Computed sequence changes in a three-helix minibinder against a virion structural protein

The target was a virion structural protein, or possibly a single domain of one, and the sequence used was as follows.

Target sequence: MKMGYGYEYPAAIIITDTSAHTGRFGKVHCLTDAEATFVAENITENGSATINGITMKASSEVCGVITSITLASGQVIAYFL

The binder was a minibinder of 94 residues, which began from this sequence.

Starting design: FYIREPKKLDELVEDIFFFFKNLIKRFKKKGVPVDEDDFDEFEKEINEIQKEYEKEEKKAKDEKEQDRILQEAMEKVAKVLLKSQKKLMKKAKS

A model of the two together, with the target as the first chain:
């Protein structure tokens, strides 16, 4: 267990609603089956960093530099960089 | 940017123990009536799921059965995490 991350601030959030959640996330773990839209810094699609409507099974992990997460369905935990 | 499916339950469990323990520390700093007993209860429930997962994994005969057993265990872990977070949030409101 790593104790040195300075946990005065949340190291992660649990997302269960459909609102846009902005931040700087390094990993998103699906707690249920989920469908989500991500904005990621290291991907451009037609001038946009938005990755629409990805369907994910429970336990799947999305890794990268993610700046926004919006769920269409399901529940995830997102870890801050 | 990539997507992966972990093949080990303990990766998820380590992350959520770390998250939940630090959530309790933060709530204690704010004066919320939580303590180490709240983490111990959470840990006990997760450890029970891990024990059952390990027993079922040993019986698995192919990769499809291993994936099913892992998915079932992860669903149980998620339910405990969501339940336990709700309990802490209720304490924070009272």
């Amino acid at each position: 267990m790593k104790m040195g991350y300075g946990y005065e601030y949340p190291a992660a959030i649990i997302i269960t609603d459909t609102s846009a959640h902005t931040g700087r996330f390094g990993k998103v773990h699906c707690l249920t089956d989920a469908e989500a839209t991500f904005v990621a810094e290291n991907i451009t699609e037609n001038g946009s960093a938005t990755i629409n409507g990805i369907t994910m099974k429970a336990s799947s992990e999305v890794c990268g530099v993610i700046t926004s997460i919006t769920l269409a369905s399901g529940q995830v935990i997102a870890y801050f960089l | 940017f990539y997507i992966r499916e972990p093949k080990k339950l303990d990766e998820l469990v380590e992350d959520i123990f770390f998250f939940f323990k630090n959530l309790i520390k933060r709530f204690k700093k704010k004066g919320v009536p939580v303590d180490e007993d709240d983490f111990d209860e959470f840990e006990k429930e997760i450890n029970e799921i891990q024990k059952e997962y390990e027993k079922e994994e040993k019986k698995a005969k192919d990769e499809k059965e291993q994936d099913r057993i892992l998915q079932e265990a992860m669903e149980k872990v998620a339910k405990v995490l969501l339940k336990s977070q709700k309990k802490l949030m209720k304490k924070a409101k009272s």

All structures and binding outcomes described here were computed, and none was measured in the laboratory. In the starting model, the binder met the target through a short N-terminal strand, the loop after it, and its first and third helices. Binder residues Tyr2 and Arg4 formed backbone hydrogen bonds with target residues Cys63 and Glu61, while binder Phe1 sat among target Phe38, Ile43, Ile51, Ile54, Val62 and Ile66. On helix 1, binder Asp15 formed a salt bridge with target Lys27, and Phe19 lay against target Ala12, Ile14 and Ile77. On helix 3, binder Met74, Ala78, Leu81 and Gln85 covered parts of target Ser59, Leu31 and Ile14. Each variant was compared with the running best, at first the starting design, and replaced it only when predicted to bind better.

The first variant carried Y2F + D15S + L82F. Once these mutations were in the sequence, predicted affinity was lower, and the starting design was kept. Tyr2 had paired with target Cys63 through its backbone, Asp15 had held the salt bridge with target Lys27, and Leu82 had made only slight contact with target Ile14, Thr16 and Gln75. The model gave no reliable placement for the new side chains. Loss of the charge at position 15 may have contributed, but the three mutations were not separated.

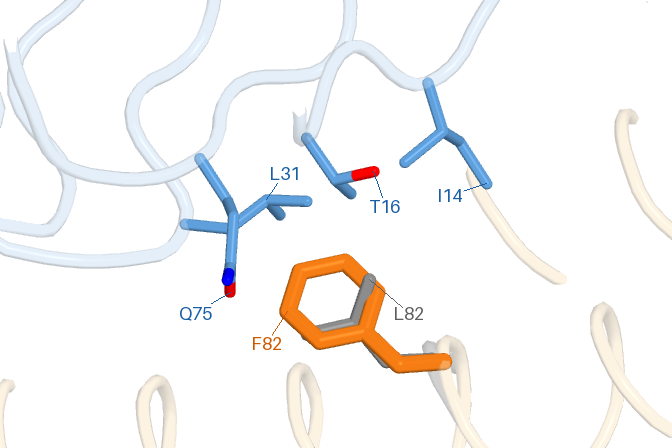
Close-up of L82F, with the old side chain in gray, the new one in orange, and target residues Ile14, Thr16, Leu31 and Gln75 in blue. Throughout, dashed lines are the polar contacts of just the one model drawn; only those that persist from model to model count as bonds in the text.

The next variant was K25E, on helix 1. For the target, the mutation was predicted to have no effect, and the running best did not change. Neither Lys25 nor Glu25 held a steady contact with the target, so even a full reversal of charge probably had little to act on there.

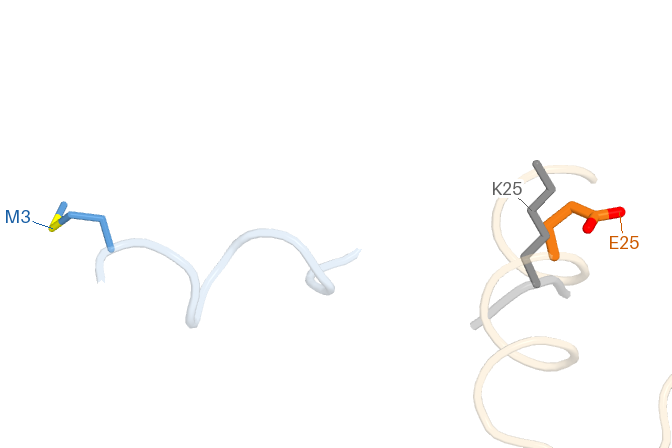
Close-up of K25E near target residue Met3.

R4S altered the N-terminal strand. On the computed ranking, it was a non-event for binding, and Arg4 was retained. Arg4 had paired with target Glu61 through its backbone and also formed a salt bridge with it. Serine cannot supply that charge, yet no clear penalty was predicted. The variant's interface was not modelled reliably, so the contacts do not explain why.

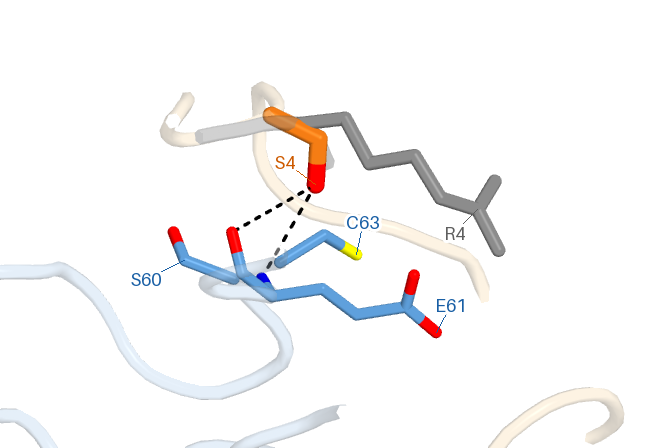
Close-up of R4S beside target residues Ser60, Glu61 and Cys63.

I3K changed the neighboring strand residue. The predicted direction for binding was downward, and the starting design remained the running best. Ile3 had rested against target Val62, a hydrophobic contact. Lysine put a positive charge in its place, which probably suited that neighbor poorly, although the model could not settle where the new side chain would lie.

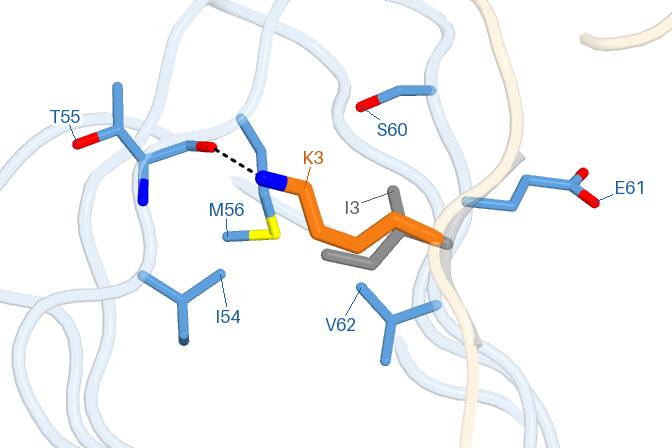
Close-up of I3K, with target residues Ile54, Thr55, Met56, Ser60, Glu61 and Val62.

F1M replaced the aromatic residue at the binder's N-terminus. With this mutation in the sequence, predicted affinity was higher, and F1M was carried forward as the running best. Met1 kept the contacts with target Phe38, Ile51, Val62 and Ile66 but gave up those with Ile43 and Ile54. Elsewhere, binder Leu23 gained contact with target Pro10, the Arg26 side chain hydrogen-bonded to the backbone of target Tyr9, and Met74 reached target Leu31, while Pro6 lost contact with target Glu61. Methionine is hydrophobic and flexible, so it may have fitted the pocket with less strain than the bulkier ring.

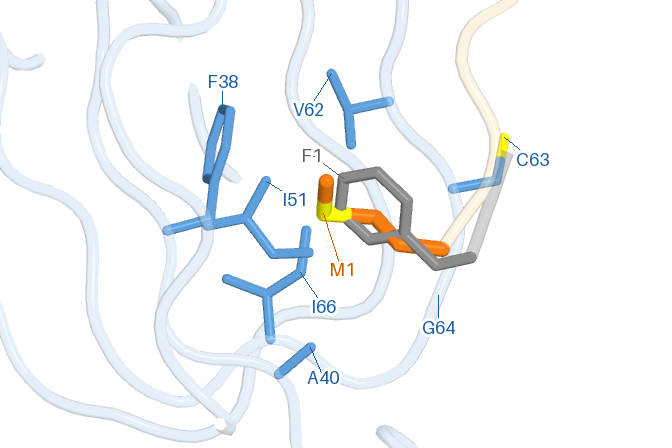
Close-up of F1M among target residues Phe38, Ala40, Ile51, Val62, Cys63, Gly64 and Ile66.

K7L was then made in the loop after the strand. For the target, it was predicted to be strongly unfavorable, and Lys7 was kept. Lys7 had formed a salt bridge with target Glu61, while its backbone hydrogen-bonded to target Ser59; it also lay near the like charge of target Lys27. Leucine could not replace the salt bridge, a likely reason for the large drop, though the variant's own contacts could not be modelled with confidence.

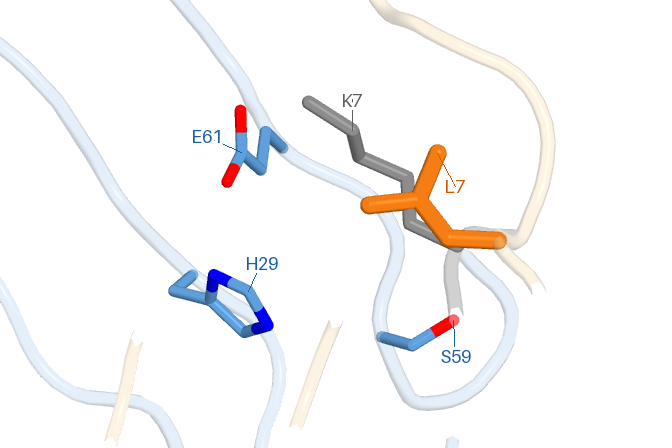
Close-up of K7L beside target residues His29, Ser59 and Glu61.

P6H changed the residue just before it. The computed result was a loss for binding, and Pro6 stayed. In the running best, Pro6 touched target Lys57 and Ser59. No dependable position was found for His6, and the old contacts alone do not show why histidine should have been worse.

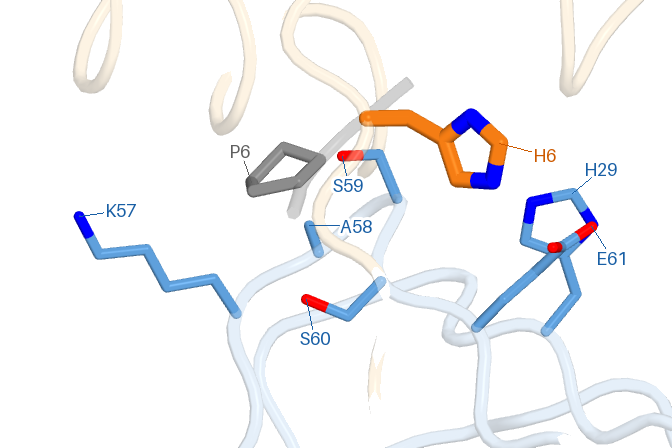
Close-up of P6H, with target residues His29, Lys57, Ala58, Ser59, Ser60 and Glu61.

D15N removed a charge from helix 1 with little change in size. Its predicted direction was sharply downward, and the running best was unchanged. Asp15 had held a salt bridge with target Lys27, despite lying near the like charge of target Glu61. Asparagine is polar but neutral and could not keep that salt bridge, which probably accounted for much of the loss. The bound arrangement of the variant itself remained uncertain.

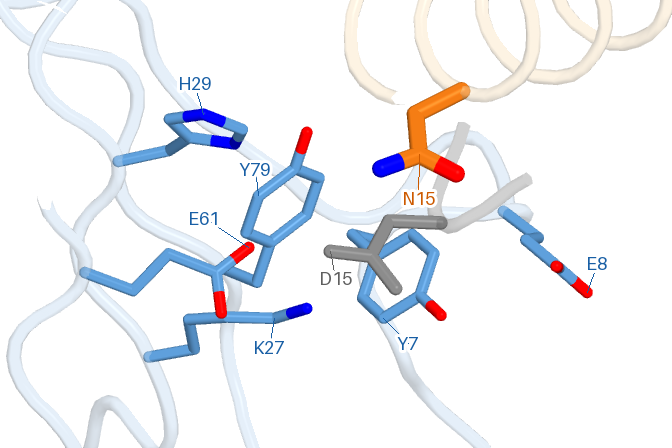
Close-up of D15N, with target residues Tyr7, Glu8, Lys27, His29, Glu61 and Tyr79.

L12S placed a small polar residue on the same helix. Predicted affinity was higher once it was in the sequence, and L12S joined F1M in the running best. Leu12 had lain against target His29, whereas Ser12 formed a hydrogen bond with it. A polar partner probably suited this histidine better than an aliphatic one. The whole binder also shifted: Ile16 and Phe19 moved off target Tyr79, Ile16 met target Leu31, Phe19 met target Ala12 and Ile14, and the Arg26 hydrogen bond to Tyr9 was lost. The gain therefore cannot be assigned to the new hydrogen bond alone.

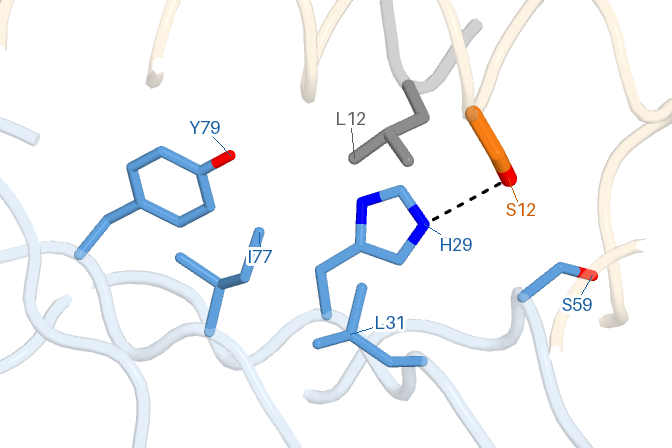
Close-up of L12S, with target residues His29, Leu31, Ser59, Ile77 and Tyr79.

R4S was tried again in this new background. This time it was predicted to be unfavorable for the target, and Arg4 was again retained. Ser4 kept the backbone pairing with target Glu61 and added a side-chain hydrogen bond to that residue's backbone, but the salt bridge was gone. Binder Ile3 gained contact with target Val62, while Met1 lost target Ala40 and Pro6 lost target Ser60. The missing salt bridge may have counted for more here than in the starting design, where the same mutation had made little predicted difference.

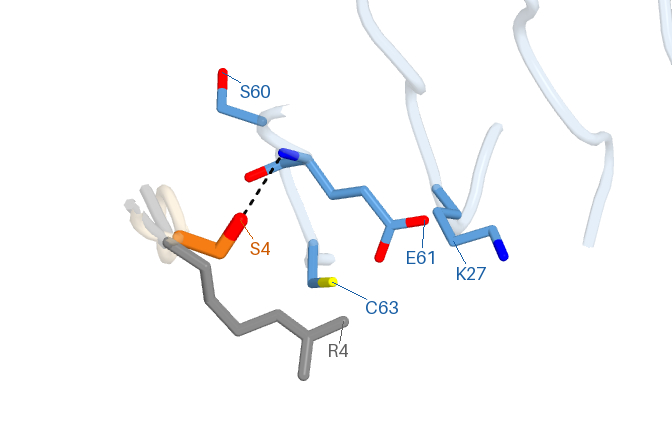
Close-up of R4S in the later background, with target residues Lys27, Ser60, Glu61 and Cys63.

L82A shortened a side chain on helix 3. It was computed to be a heavy loss for binding, and Leu82 was kept. Leu82 had covered target Ile14 and Thr16. Alanine is much smaller and probably left part of that surface uncovered, although the variant could not be placed reliably.

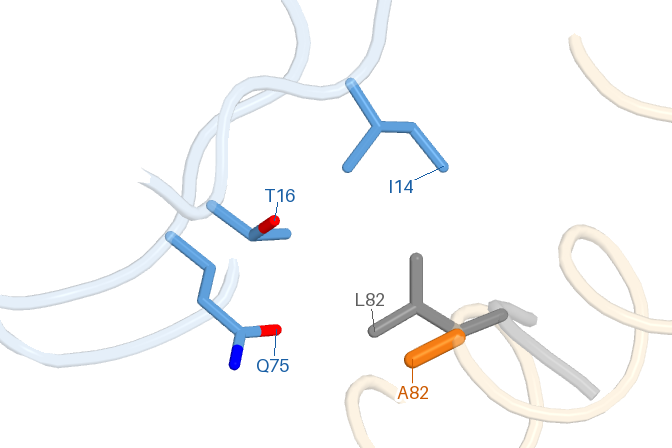
Close-up of L82A beside target residues Ile14, Thr16 and Gln75.

E5P exchanged a charged loop residue for proline. The predicted direction for binding was upward, and E5P was added to the running best. Glu5 had made only marginal contact with target Ser60, and Pro5 made similarly slight contact with Ser59 and Ser60. Binder Leu81, far away in sequence, gained contact with target Ile77. These small changes do not clearly explain the improvement; proline's stiffness may have helped to hold the loop.

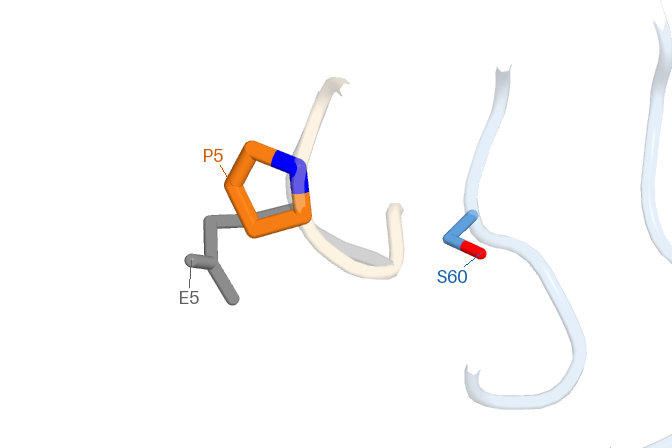
Close-up of E5P beside target residue Ser60.

M74D put a negative charge on helix 3. With it in the sequence, predicted affinity was far lower, and Met74 remained. Met74 had touched target Leu31, Ala58 and Ser59. Aspartate is shorter and charged, so it was probably a poor substitute beside leucine and alanine. No trustworthy arrangement was obtained for the variant.

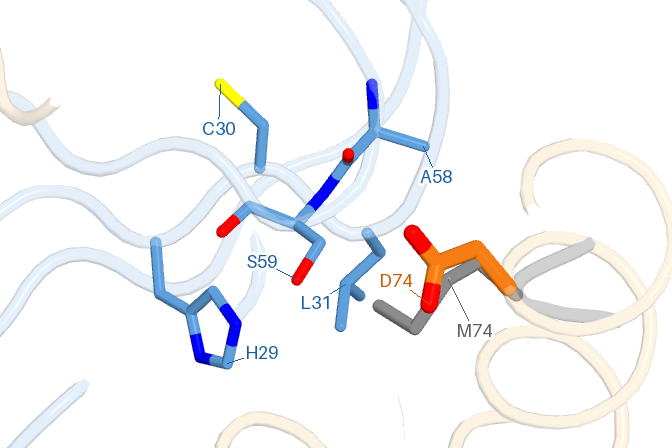
Close-up of M74D laid onto the earlier design's pose, with target residues His29, Cys30, Leu31, Ala58 and Ser59.

The next variant combined M1F + K7R + E14K. For the target, the combination was predicted to be strongly unfavorable, and none of it was carried forward. Phe1 kept most of Met1's contacts but lost target Ala40. Arg7 retained a backbone hydrogen bond to target Ser59 but lost the salt bridge with target Glu61, and Lys14 gave up the salt bridge that Glu14 had made with target Lys2. Binder Ile16 also left target His29. The loss of two salt bridges probably weighed against the variant, but the share of each mutation is unknown.

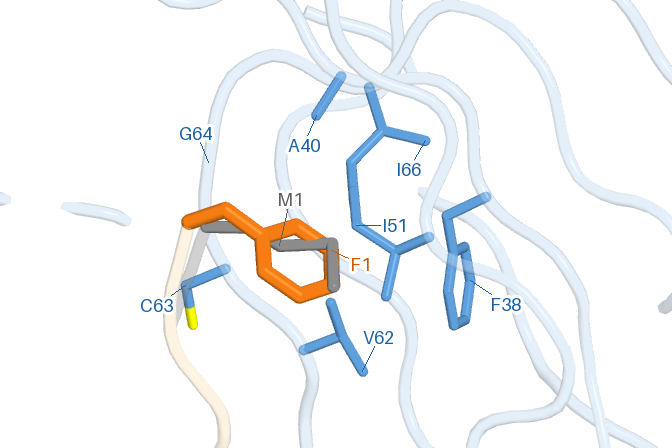
Close-up of M1F from the triple variant, with target residues Phe38, Ala40, Ile51, Val62, Cys63, Gly64 and Ile66.

K7L + D15K + L82I was another triple change. Together, these mutations were computed to be a gain for binding, and all three entered the running best. Leu7 kept its backbone hydrogen bonds with target Ser59 but lost the salt bridge with target Glu61. Lys15 formed a new one with that same glutamate and touched target His29, while giving up the salt bridge with target Lys27, now a nearby like charge. Ile82 met target Thr16 and Gln75 instead of Ile14 and Thr16, and binder Phe18 gained target Tyr9. Lys15 may have taken over the charge pairing that Lys7 had provided, which would fit the poor prediction for K7L alone.

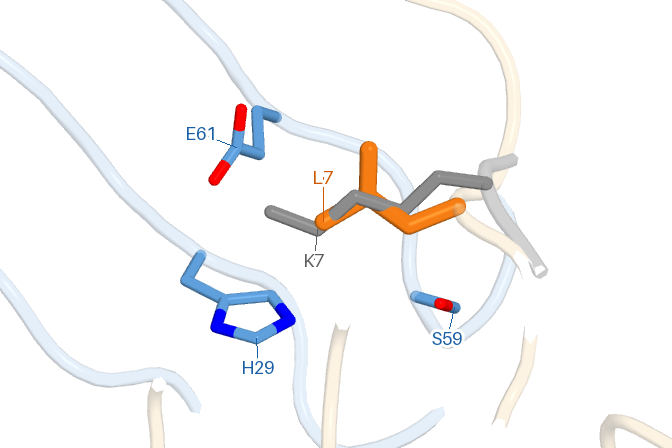
Close-up of K7L from the triple variant, with target residues His29, Ser59 and Glu61.

M1F + K28M + K93A followed. The predicted direction was none, and the running best stood. Phe1 again lost target Ala40 but kept Phe38, Ile51, Val62 and Ile66. Positions 28 and 93 had no steady target contact before or after mutation, which is consistent with the flat result.

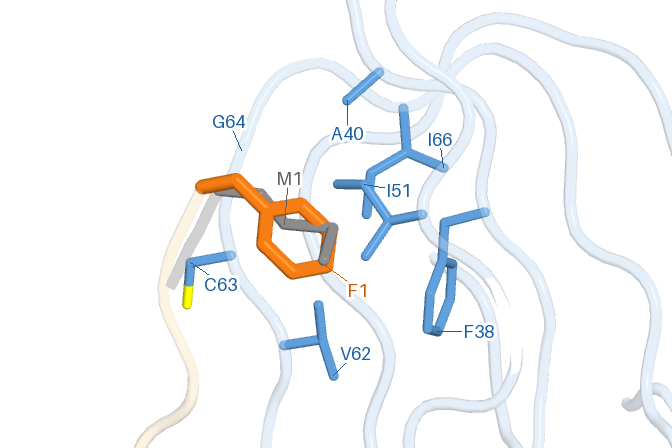
Close-up of M1F from this variant, with target residues Phe38, Ala40, Ile51, Val62, Cys63, Gly64 and Ile66.

The overall best was therefore the design carrying F1M + E5P + K7L + L12S + D15K + L82I, predicted to bind far better than the starting design.

Final design: MYIRPPLKLDESVEKIFFFFKNLIKRFKKKGVPVDEDDFDEFEKEINEIQKEYEKEEKKAKDEKEQDRILQEAMEKVAKVLIKSQKKLMKKAKS

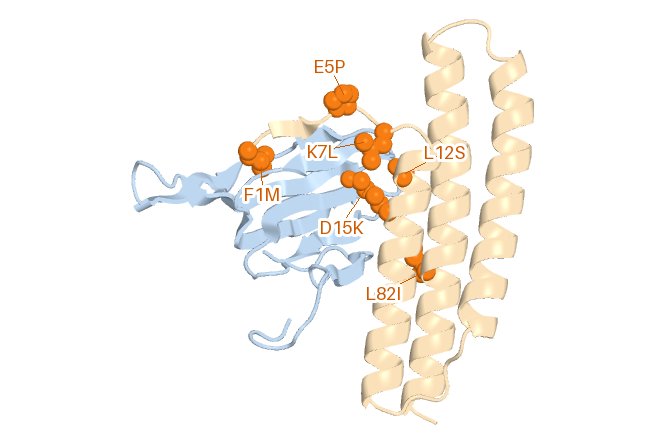
The whole final complex, with the target in pale blue, the binder in pale orange, and the side chains that differ from the start shown as orange spheres.

Taken together, the predictions favored a binder whose N-terminal strand paired with target Cys63 and Glu61, and whose first residue filled the hydrophobic pocket around target Phe38, Ile51, Val62 and Ile66. Methionine was preferred there when tested alone, but phenylalanine cost nothing clear in one later combination, so the preference was modest. Position 3 favored isoleucine over lysine, and position 4 favored arginine, though its advantage depended on the background.

Around target Lys27, His29 and Glu61, the predictions favored matched charge and polarity. Serine at position 12 suited His29. Position 15 favored a charged side chain: aspartate could pair with Lys27 and lysine with Glu61, whereas neutral asparagine was strongly disfavored. Leucine at position 7 was acceptable only alongside D15K and L82I, so it should not be adopted by itself.

On helix 3, the predictions favored methionine at position 74 and a mid-sized aliphatic residue at position 82. Alanine at 82 was strongly disfavored; phenylalanine did poorly and isoleucine well, but only in combinations. In the loop, proline was favored at positions 5 and 6, for reasons the contacts leave open. The main things to avoid were a charge placed against the hydrophobic patches, loss of the salt bridge to Glu61 without a replacement, and reliance on positions such as 25, which did not touch the target.